The starting design is an antibody Fv modelled against a TNase-like domain-containing protein from Gammaproteobacteria. VH sits mainly over the acidic end of a target helix, while VL lies along the loop that follows it.

Target sequence, which may be one domain of the protein: MTDYHHYRCHVSRVVDGDTVDLVVDLGFRISIDVRVRLAGIDAPERYTEDGKKATARMNELASGITSVRTEKTGKYGRWLATLHDRDGRDINALLVEEGHARLWR

Starting design: VH: EVQLVQSGAEVKKPGASVKVSCKASGYTFTNFYIHWVRQAPGQGLEWIGGITPYDGYAFYRRKFQGRVTMTADTSTSTVYMELSSLRSEDTAVYYCARRLGPNSLSWLYWGQGTLVTVSS VL: DVQVTQSPSSLSASVGDRVTITCRSSQSLYTRYGFDALSWYLHKPGKAPQLLIYEGSNRASGVPDRFSGSGSGTDFTLTISSLQPEDFATYYCQQVFGREWTFGQGTKVEIK

Co-folded model of the target and the binder:
Amino acid sequence: MTDYHHYRCHVSRVVDGDTVDLVVDLGFRISIDVRVRLAGIDAPERYTEDGKKATARMNELASGITSVRTEKTGKYGRWLATLHDRDGRDINALLVEEGHARLWR
Amino acid sequence: EVQLVQSGAEVKKPGASVKVSCKASGYTFTNFYIHWVRQAPGQGLEWIGGITPYDGYAFYRRKFQGRVTMTADTSTSTVYMELSSLRSEDTAVYYCARRLGPNSLSWLYWGQGTLVTVSS
Amino acid sequence: DVQVTQSPSSLSASVGDRVTITCRSSQSLYTRYGFDALSWYLHKPGKAPQLLIYEGSNRASGVPDRFSGSGSGTDFTLTISSLQPEDFATYYCQQVFGREWTFGQGTKVEIK
């Protein structure tokens, strides 16, 4: 049994190209606010020119993001996430192909 | 069968623009990015940029930023690459390419190439 | 950004020879997913490039067993175990780890 779970969500704030704040629907009229780091990718720091471009792209995608698969890293307890839009596109993979992030972590 | 079919050779003068097409078939056009690569005579392969037909979002190598525009027409399953302010060093064979699959960024499917010649 | 450099830039070989080509990256290309973001292509004049190896060591569909990719991190090798007449071509490595994807400068394999 995997511990990967897909939840409905929406983006409440884009922090940078690989970090967003989500409102995650847990069911039973329960939602949580969580900051997630996009799993497996690394975007440039937000203050750099390339980081600003990655953040802008995430802002463009944000309204279409409707679900998240989460996992917890062991080192710092951060939530790692894979984001999907309403048509099922993997946002993490999309950012890599567009050159806004590199494969990592 | 996945196929990428490109437009024919072009001869242009310096300062002009060229628009090369790449018509895709054999797969769901909006599910995959199309990338462009060129090779000038006596030179190696050079990545130019790419586009997703899903929403028309294009991204370019910094070297080409400002001179290249990529567009997609979903009604004809065709991607276009337009290079402006042509110089003699833009003489090259231009290829479109599509990645192998969802988890690979390597390009398995290539168009046949389009020779663009820039001469006075 | 990430740069890759091939060696040698050219070589002469006979049919049946074992050929090795190296590709060195300025940064590690190894991903947390257990693969290297490095591909090898074959290119002949007048033809489209042909993918040989992806993810460091995986042969693409239809590529003969004589082609193999090895190495990890920063150092990669393409090996042709027994060169065939159709293998005289230029070979390129490509990194797809960085934010701009770059090719090596190419290695031309010529008939001796």
């Amino acid at each position: 049994m995997t511990d990967y779970h897909h939840y409905r969500c929406h983006v409440s704030r884009v922090v940078d190209g690989d970090t967003v704040d989500l409102v995650v629907d847990l069911g039973f009229r329960i939602s949580i606010d969580v900051r997630v780091r996009l799993a497996g990718i690394d975007a440039p720091e937000r203050y750099t020119e390339d980081g600003k471009k990655a953040t802008a792209r995430m802002n463009e995608l944000a309204s279409g993001i409707t679900s998240v698969r989460t996992e917890k890293t062991g080192k710092y307890g951060r939530w790692l996430a894979t984001l999907h839009d309403r048509d099922g596109r993997d946002i993490n993979a999309l950012l890599v192909e567009e050159g806004h992030a590199r494969l990592w972590r | 069968e996945v196929q990428l079919v490109q437009s024919g050779a072009e001869v242009k003068k310096p300062g002009a623009s060229v628009k090369v097409s790449c018509k895709a078939s054999g797969y769901t056009f909006t599910n995959f990015y199309i990338h462009w690569v060129r090779q000038a005579p006596g030179q190696g392969l050079e990545w130019i940029g790419g586009i997703t037909p899903y929403d028309g979002y294009a991204f370019y190598r910094r070297k080409f930023q400002g001179r290249v525009t990529m567009t997609a027409d979903t009604s004809t399953s065709t991607v276009y690459m337009e290079l402006s302010s042509l110089r003699s060093e833009d003489t090259a064979v231009y290829y479109c390419a599509r990645r192998l699959g969802p988890n690979s960024l390597s390009w398995l499917y290539w168009g046949q190439g389009t020779l663009v010649t820039v001469s006075s | 950004d990430v740069q890759v450099t091939q060696s040698p830039s050219s070589l002469s070989a006979s049919v049946g020879d074992r050929v090795t080509i190296t590709c060195r990256s300025s940064q590690s290309l190894y991903t947390r997913y257990g693969f290297d973001a490095l591909s090898w292509y074959l290119h002949k004049p007048g033809k489209a490039p042909q993918l040989l190896i992806y993810e460091g060591s995986n042969r693409a569909s239809g590529v003969p067993d004589r082609f193999s990719g090895s190495g990890s991190g920063t150092d990669f090798t393409l090996t042709i175990s027994s060169l065939q007449p159709e293998d005289f071509a230029t070979y390129y490595c490509q990194q797809v780890f960085g934010r701009e994807w770059t090719f090596g400068q190419g290695t031309k394999v010529e008939i001796k």

Numbering runs sequentially along each chain, not by an antibody scheme. Binder residues are marked VH or VL, and unmarked residues are the target's. At the outset, VH Tyr33, VH Phe59 and VH Arg99 gather around Glu97 and Glu98, CDR-L1 meets Gly40 and the stretch from Arg102 to Arg105, and VL Arg99 pairs with Asp50. All structures and effects on binding here are a model's presumably reasonable guesses, not measurements.

Round 1. True or false: compared with the starting design, VL R32Y changes binding very little.

Prediction: False; binding improves. In CDR-L1, VL Arg32 rests against Gly40, Trp104 and Arg105. The tyrosine lies against Ala39, Gly40 and Leu80, and its backbone hydrogen-bonds to that of Trp104. Next door, VL Tyr33 gains a hydrogen bond to the backbone of Ala39. A neutral ring probably suits this partly nonpolar patch better than a positive charge beside Arg105. This variant becomes the running best.

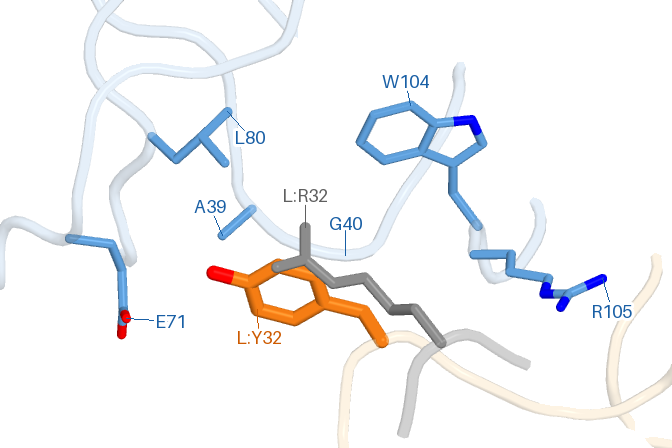
VL R32Y near Ala39, Gly40, Leu80 and Trp104, with the old side chain gray, the new one orange and target residues blue. Here and below, any dashes link polar atoms that lie close in one sampled model; the text counts only contacts that most of the models share.

Round 2. Suppose VL S28L is introduced. What happens to binding?

Prediction: Binding decreases sharply. VL Ser28, in CDR-L1, only grazes Arg105, yet with leucine there the antibody cannot be placed reliably on the target. So slight a contact does not explain the loss, though the loop may need a small residue to hold its shape. The serine stays.

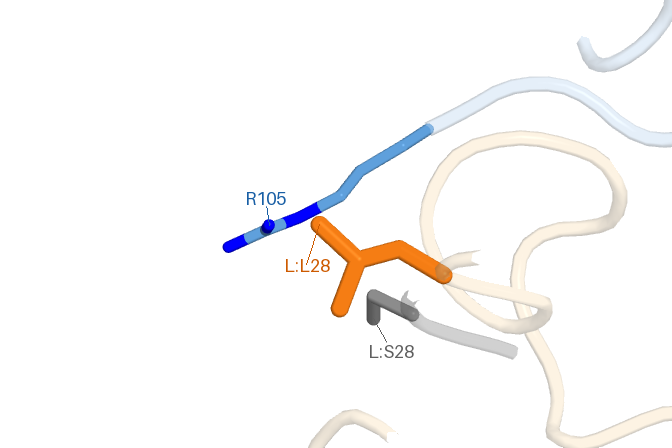
VL S28L beside Arg105, with the variant laid onto the earlier design's pose.

Round 3. True or false: relative to the running best, VH L105F would favor binding.

Prediction: True. In CDR-H3, VH Leu105 only just reaches Val96, Glu97 and Leu103, whereas phenylalanine settles against Ala93, Val96 and Glu97 on the helix. VH His35 also gains packing against Glu97, and VL Phe97 against Arg102. The larger, flatter side chain seems to fill space that leucine leaves open. The swap is kept.

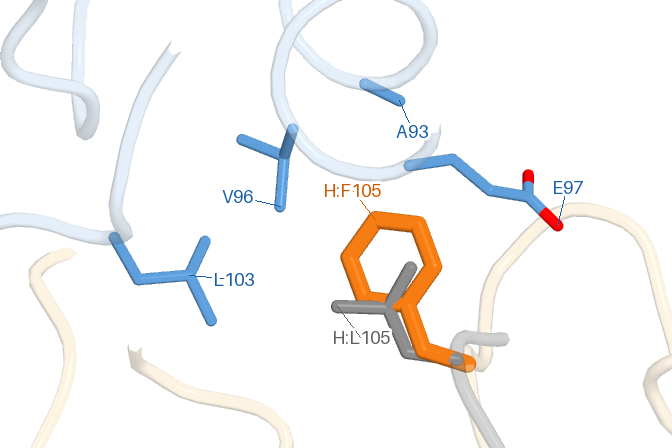
VH L105F with Ala93, Val96, Glu97 and Leu103.

Round 4. True or false: compared with the running best, VH Y33I together with VH L108A changes binding very little.

Prediction: False; binding improves. VH Tyr33, in CDR-H1, touches Glu97 and Glu98 and hydrogen-bonds to the latter. Isoleucine keeps only the Glu97 contact, but VH Thr52 now bonds to Glu98 and VH Phe105 reaches Leu103, so the smaller residue may let its neighbors settle closer. VH position 108, in CDR-H3, makes no lasting target contact before or after. Neither swap can be credited alone, and both are carried forward.

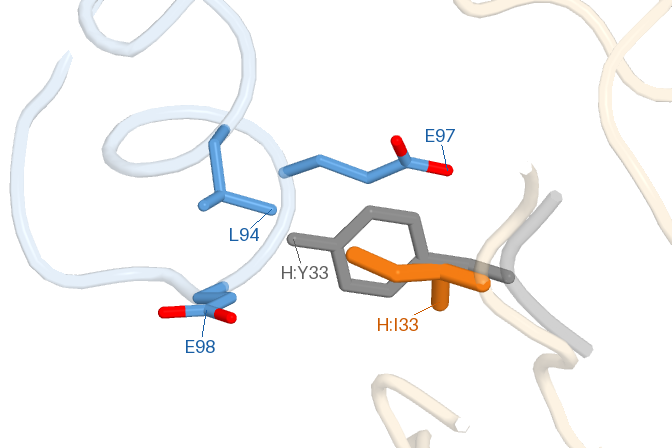
VH Y33I with Leu94, Glu97 and Glu98.

Round 5. What happens to binding if VH R99K and VL Y32M go in together?

Prediction: Binding decreases. In CDR-H3, lysine preserves the salt bridge from VH Arg99 to Glu97 and packs against that residue. Methionine keeps the backbone bond to Trp104, but lacks VL Tyr32's contacts with Ala39 and Leu80 and the hydrogen bond it now makes to Glu71. Losing the ring and its hydroxyl is a plausible cause, although the lysine may contribute. Neither swap is kept.

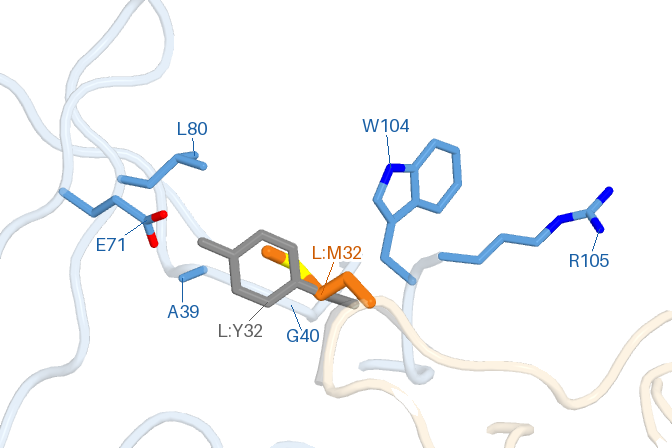
VL Y32M with Ala39, Gly40, Glu71, Leu80, Trp104 and Arg105.

Round 6. True or false: relative to the running best, VL Q27I would favor binding.

Prediction: False; binding would be about the same. VL Gln27, in CDR-L1, hydrogen-bonds to Arg102, which isoleucine merely brushes. That bond appears to be worth little, perhaps because water can satisfy both partners just as well. The running best is unchanged.

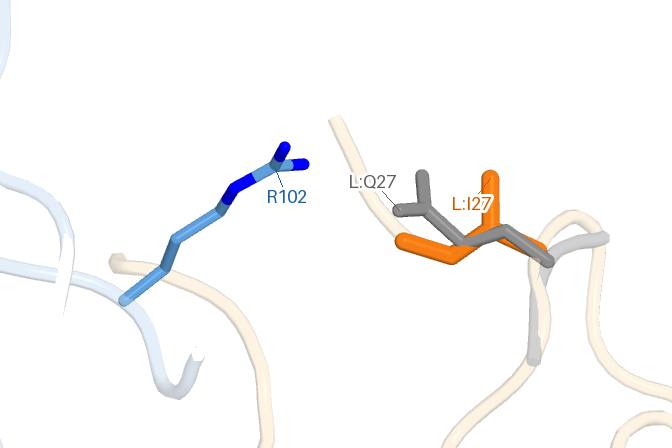
VL Q27I next to Arg102.

Round 7. True or false: compared with the running best, VL Q27W plus VL S28Q makes little difference to binding.

Prediction: False; binding deteriorates. Tryptophan leans on Arg102 in place of the hydrogen bond, and VL Gln28 makes no lasting contact. CDR-L1 seems to shift: VL Tyr30 picks up Leu103 and Trp104, while VL Thr31 loses Leu103 and VL Tyr32 loses Ala39. VH Phe105 also comes off Glu97. Round 2 casts suspicion on replacing the serine, but the two effects cannot be separated. Both swaps are dropped.

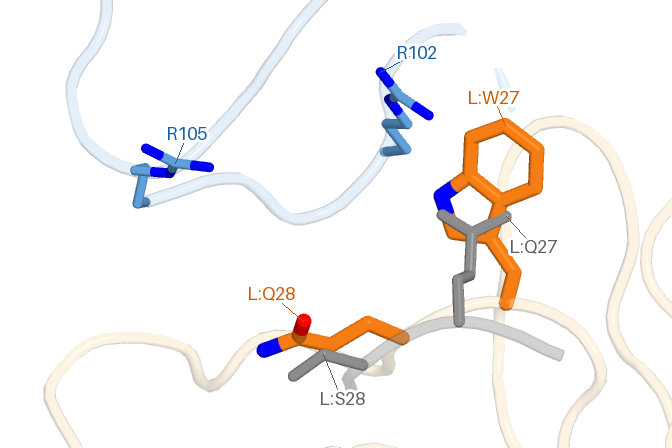
VL Q27W and VL S28Q with Arg102 and Arg105.

Round 8. Suppose VH F105K is introduced. What happens to binding?

Prediction: Binding falls steeply. VH Phe105 covers Ala93, Val96, Glu97 and Leu103, and the lysine variant has no dependable modelled position on the target. Although Glu97 offers an opposite charge, the patch is mostly nonpolar, and burying a charged amine there is probably costly. The phenylalanine remains.

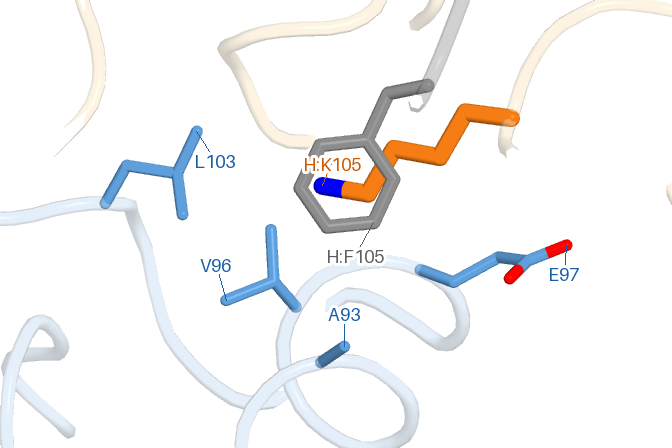
VH F105K with Ala93, Val96, Glu97 and Leu103.

Round 9. True or false: relative to the running best, VH Y54R with VL V96T would favor binding.

Prediction: False; binding would hardly change. In CDR-H2, VH Tyr54 lies against Asp87 and Arg89 and hydrogen-bonds to Asp87. Arginine forms salt bridges with Asp85 and Asp87 but brings its charge close to Arg89, which may cancel the gain. VL position 96, in CDR-L3, skims Leu103 either way, and VL Tyr32 gains a contact with Lys72. The pair is not adopted.

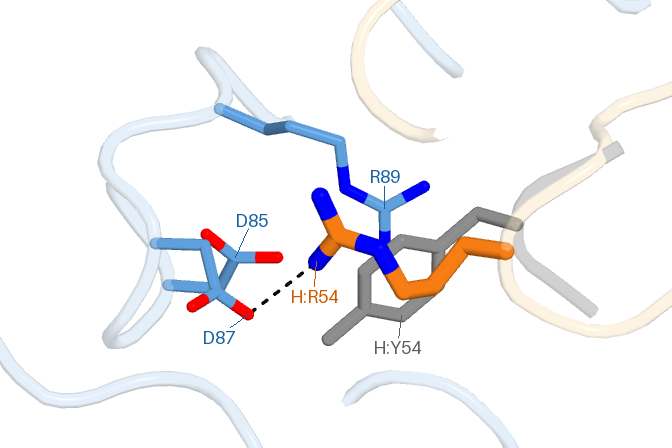
VH Y54R with Asp85, Asp87 and Arg89.

Round 10. True or false: compared with the running best, VL V96T alone changes binding very little.

Prediction: True. Valine and threonine have similar branched shapes, and each makes only glancing contact with Leu103. The added hydroxyl apparently neither gains nor costs much so far toward the margin of the contact. The running best keeps its valine.

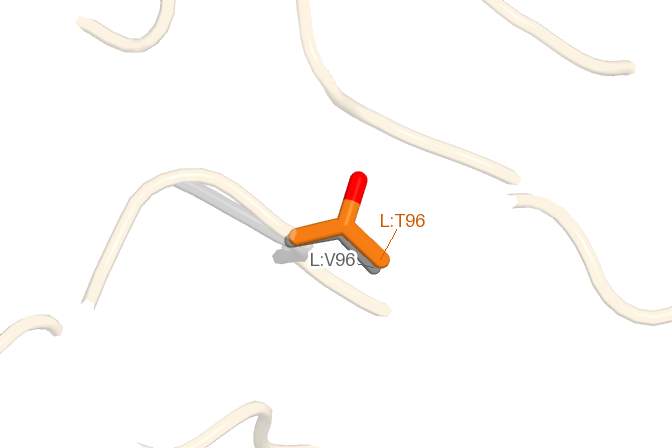
VL V96T, with no target residue close enough to be drawn.

Round 11. What happens to binding with VL Y33N?

Prediction: Binding stays about level. VL Tyr33, in CDR-L1, bonds to the Ala39 backbone and rests on Gly40, while asparagine has no consistent hold on the target. VL Tyr32 loses Ala39 too, but VL Phe35 gains Leu103 and VL Phe97 gains Arg105. The new packing may make up for what is lost. The swap is set aside.

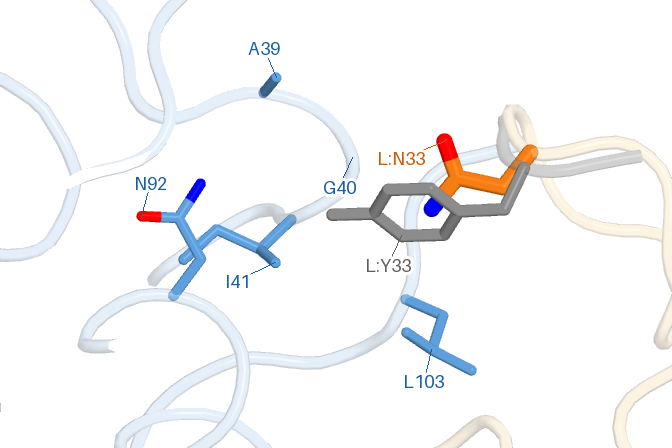
VL Y33N with Ala39, Gly40, Ile41, Asn92 and Leu103.

Round 12. True or false: relative to the running best, VH F105I with VL R99I would favor binding.

Prediction: False; it would strongly disfavor binding. VH Ile105 gives up the ring's contacts with the helix and scarcely reaches Leu103. In CDR-L3, VL Ile99 still meets Pro44, Gly99, Ala101 and Arg102, but loses the arginine's contact with His100 and its salt bridge to Asp50. Nonpolar packing and a charge pair vanish together, so their shares of the loss are unknown. Both swaps are discarded.

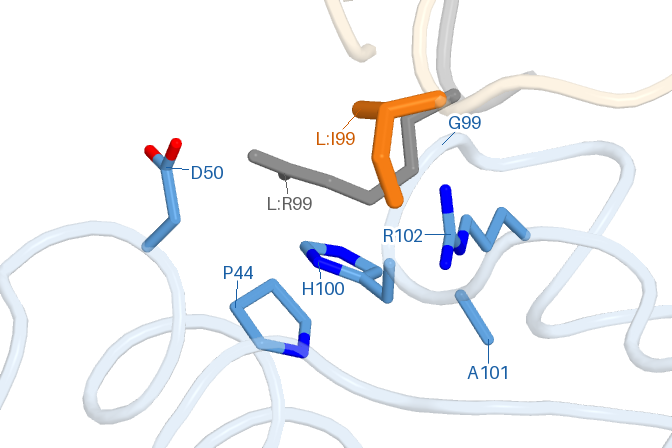
VL R99I with Pro44, Asp50 and the stretch from Gly99 to Arg102.

Round 13. True or false: compared with the running best, VH T52L plus VL S28L changes binding very little.

Prediction: False; binding deteriorates greatly. In CDR-H2, leucine trades VH Thr52's hydrogen bond to Glu98 for packing against Leu94, while VL Leu28 loses the serine's faint touch on Arg105. VH Tyr54 parts from Asp87, and framework residue VH Arg62 from Asp50. New contacts, including VH Thr30 with Arg89 and VL Tyr30 with Leu103, evidently do not compensate. Since VL S28L is very damaging alone, this says little about VH T52L. Neither is retained.

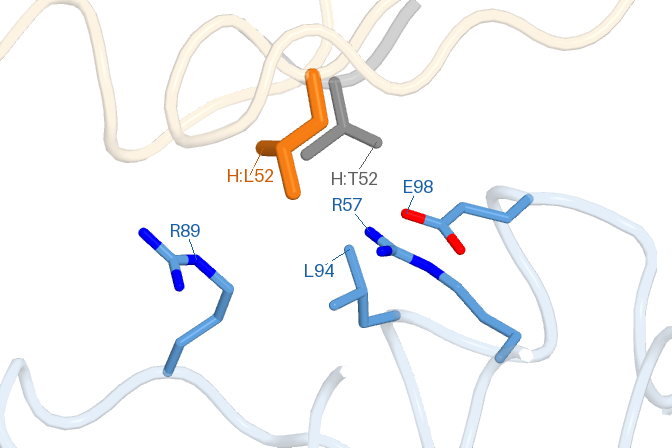
VH T52L with Arg57, Arg89, Leu94 and Glu98.

Round 14. Suppose VH Y54R is introduced by itself. What happens to binding?

Prediction: Binding stays roughly put. As in round 9, the tyrosine's hydrogen bond to Asp87 gives way to salt bridges with Asp85 and Asp87, close to the like charge of Arg89. On this patch of mixed charge, repulsion and the cost of shedding water plausibly offset the attraction. The tyrosine stays.

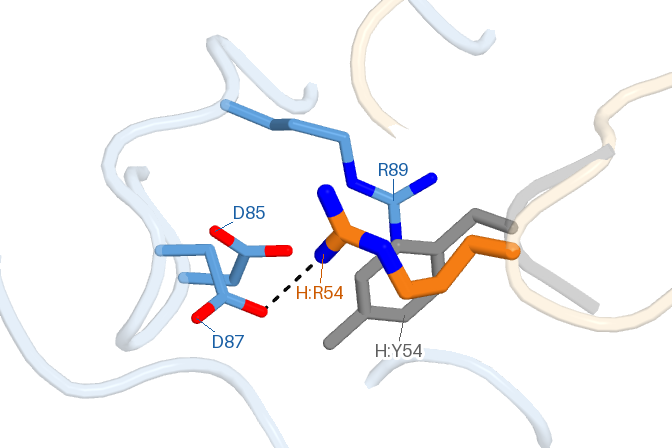
VH Y54R beside Asp85, Asp87 and Arg89.

Round 15. True or false: relative to the running best, VL G98I would favor binding.

Prediction: False; it would disfavor binding. VL Gly98, in CDR-L3, sits just within reach of Ala101 and Arg102. Isoleucine presses on Arg102, but VL Gln27 loses its hydrogen bond there, VL Arg99 leaves Pro44, and VH Arg62 loses its salt bridge to Asp50. The added bulk probably wedges the surfaces apart or restricts a bend that glycine allows. The swap is dropped.

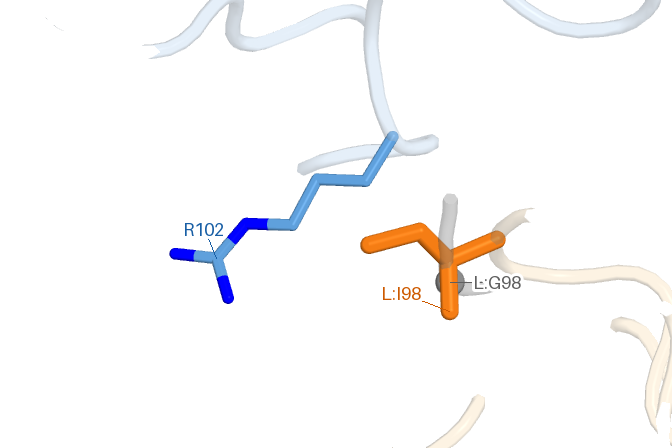
VL G98I next to Arg102.

Round 16. True or false: compared with the running best, VH F105L has little effect on binding.

Prediction: False; binding deteriorates. Returning to the starting leucine replaces packing against Ala93, Val96, Glu97 and Leu103 with light touches on Val96 and Leu103. Together with round 3, this suggests that being nonpolar is not enough, and that the ring's reach and breadth matter. The running best stands.

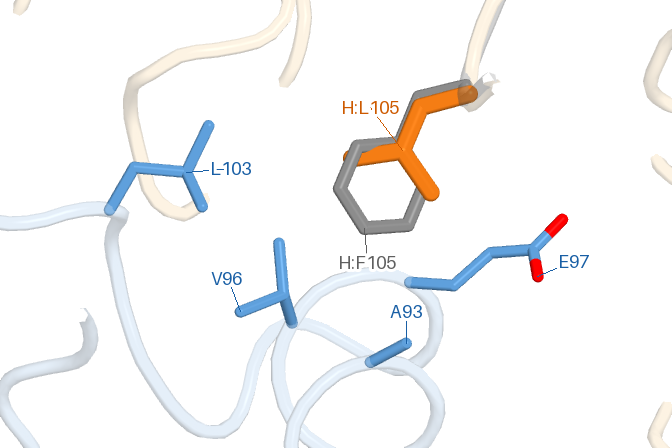
VH F105L with Ala93, Val96, Glu97 and Leu103.

Round 17. What happens to binding if VH R99T goes in?

Prediction: Binding drops a long way. VH Arg99 forms a salt bridge from CDR-H3 to Glu97, and the threonine variant yields no trustworthy arrangement of the complex. Short and uncharged, threonine probably leaves this closely surrounded glutamate without a countercharge. The arginine is kept.

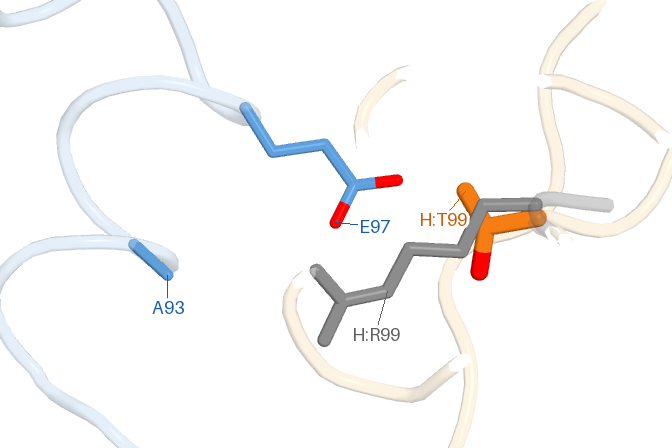
VH R99T with Ala93 and Glu97, the variant laid onto the earlier design's pose.

Round 18. True or false: relative to the running best, VL V96M would favor binding.

Prediction: False; binding would be essentially unaffected. Despite its length, methionine only brushes Leu103, as valine and threonine do. This CDR-L3 position seems to have little to do with the target, and the swap is not taken.

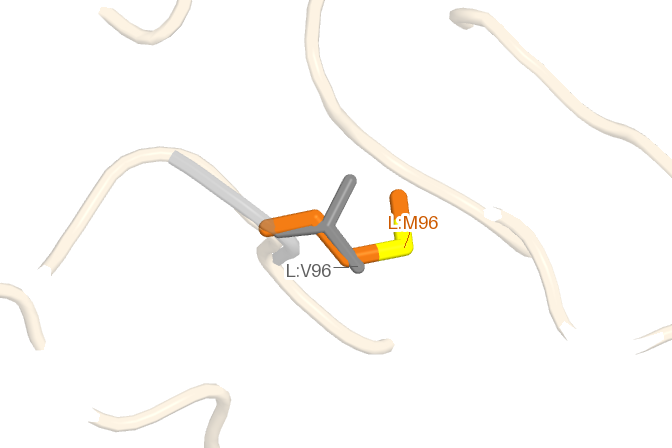
VL V96M, with no target residue near enough to be drawn.

The best design overall is the one from round 4, which carries VL R32Y, VH L105F, VH Y33I and VH L108A. It is predicted to bind far better than the start, and its interface is modelled with confidence.

Its sequence: VH: EVQLVQSGAEVKKPGASVKVSCKASGYTFTNFIIHWVRQAPGQGLEWIGGITPYDGYAFYRRKFQGRVTMTADTSTSTVYMELSSLRSEDTAVYYCARRLGPNSFSWAYWGQGTLVTVSS VL: DVQVTQSPSSLSASVGDRVTITCRSSQSLYTYYGFDALSWYLHKPGKAPQLLIYEGSNRASGVPDRFSGSGSGTDFTLTISSLQPEDFATYYCQQVFGREWTFGQGTKVEIK

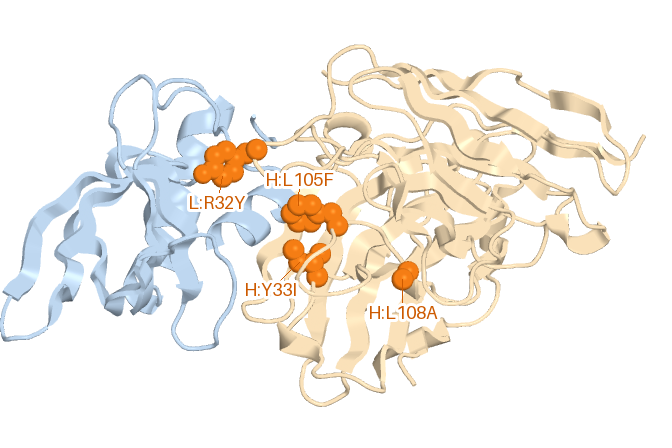
The whole final complex, with the target pale blue, the binder pale orange and the side chains that differ from the start as orange spheres.

What, then, does this target want from a binder? On the helix, the predictions favor a long, positive side chain at VH 99 to pair with Glu97, and a broad aromatic ring at VH 105 to span Ala93, Val96 and nearby Leu103. They also favor VH Ile33 and VH Ala108, tested only as a pair, with VH Thr52 bonding to Glu98. Along the loops, they prefer tyrosine at VL 32, against Ala39, Gly40 and Leu80. VL Arg99, opposite Asp50, looks worth keeping, though it is never changed alone.

The predictions argue against bulk at VL Ser28 and VL Gly98, a short neutral residue at VH 99, and a lysine or smaller aliphatic residue at VH 105. VL 27, VL 33, VL 96 and VH 54 tolerate the single swaps tried without any predicted gain, even where new salt bridges form.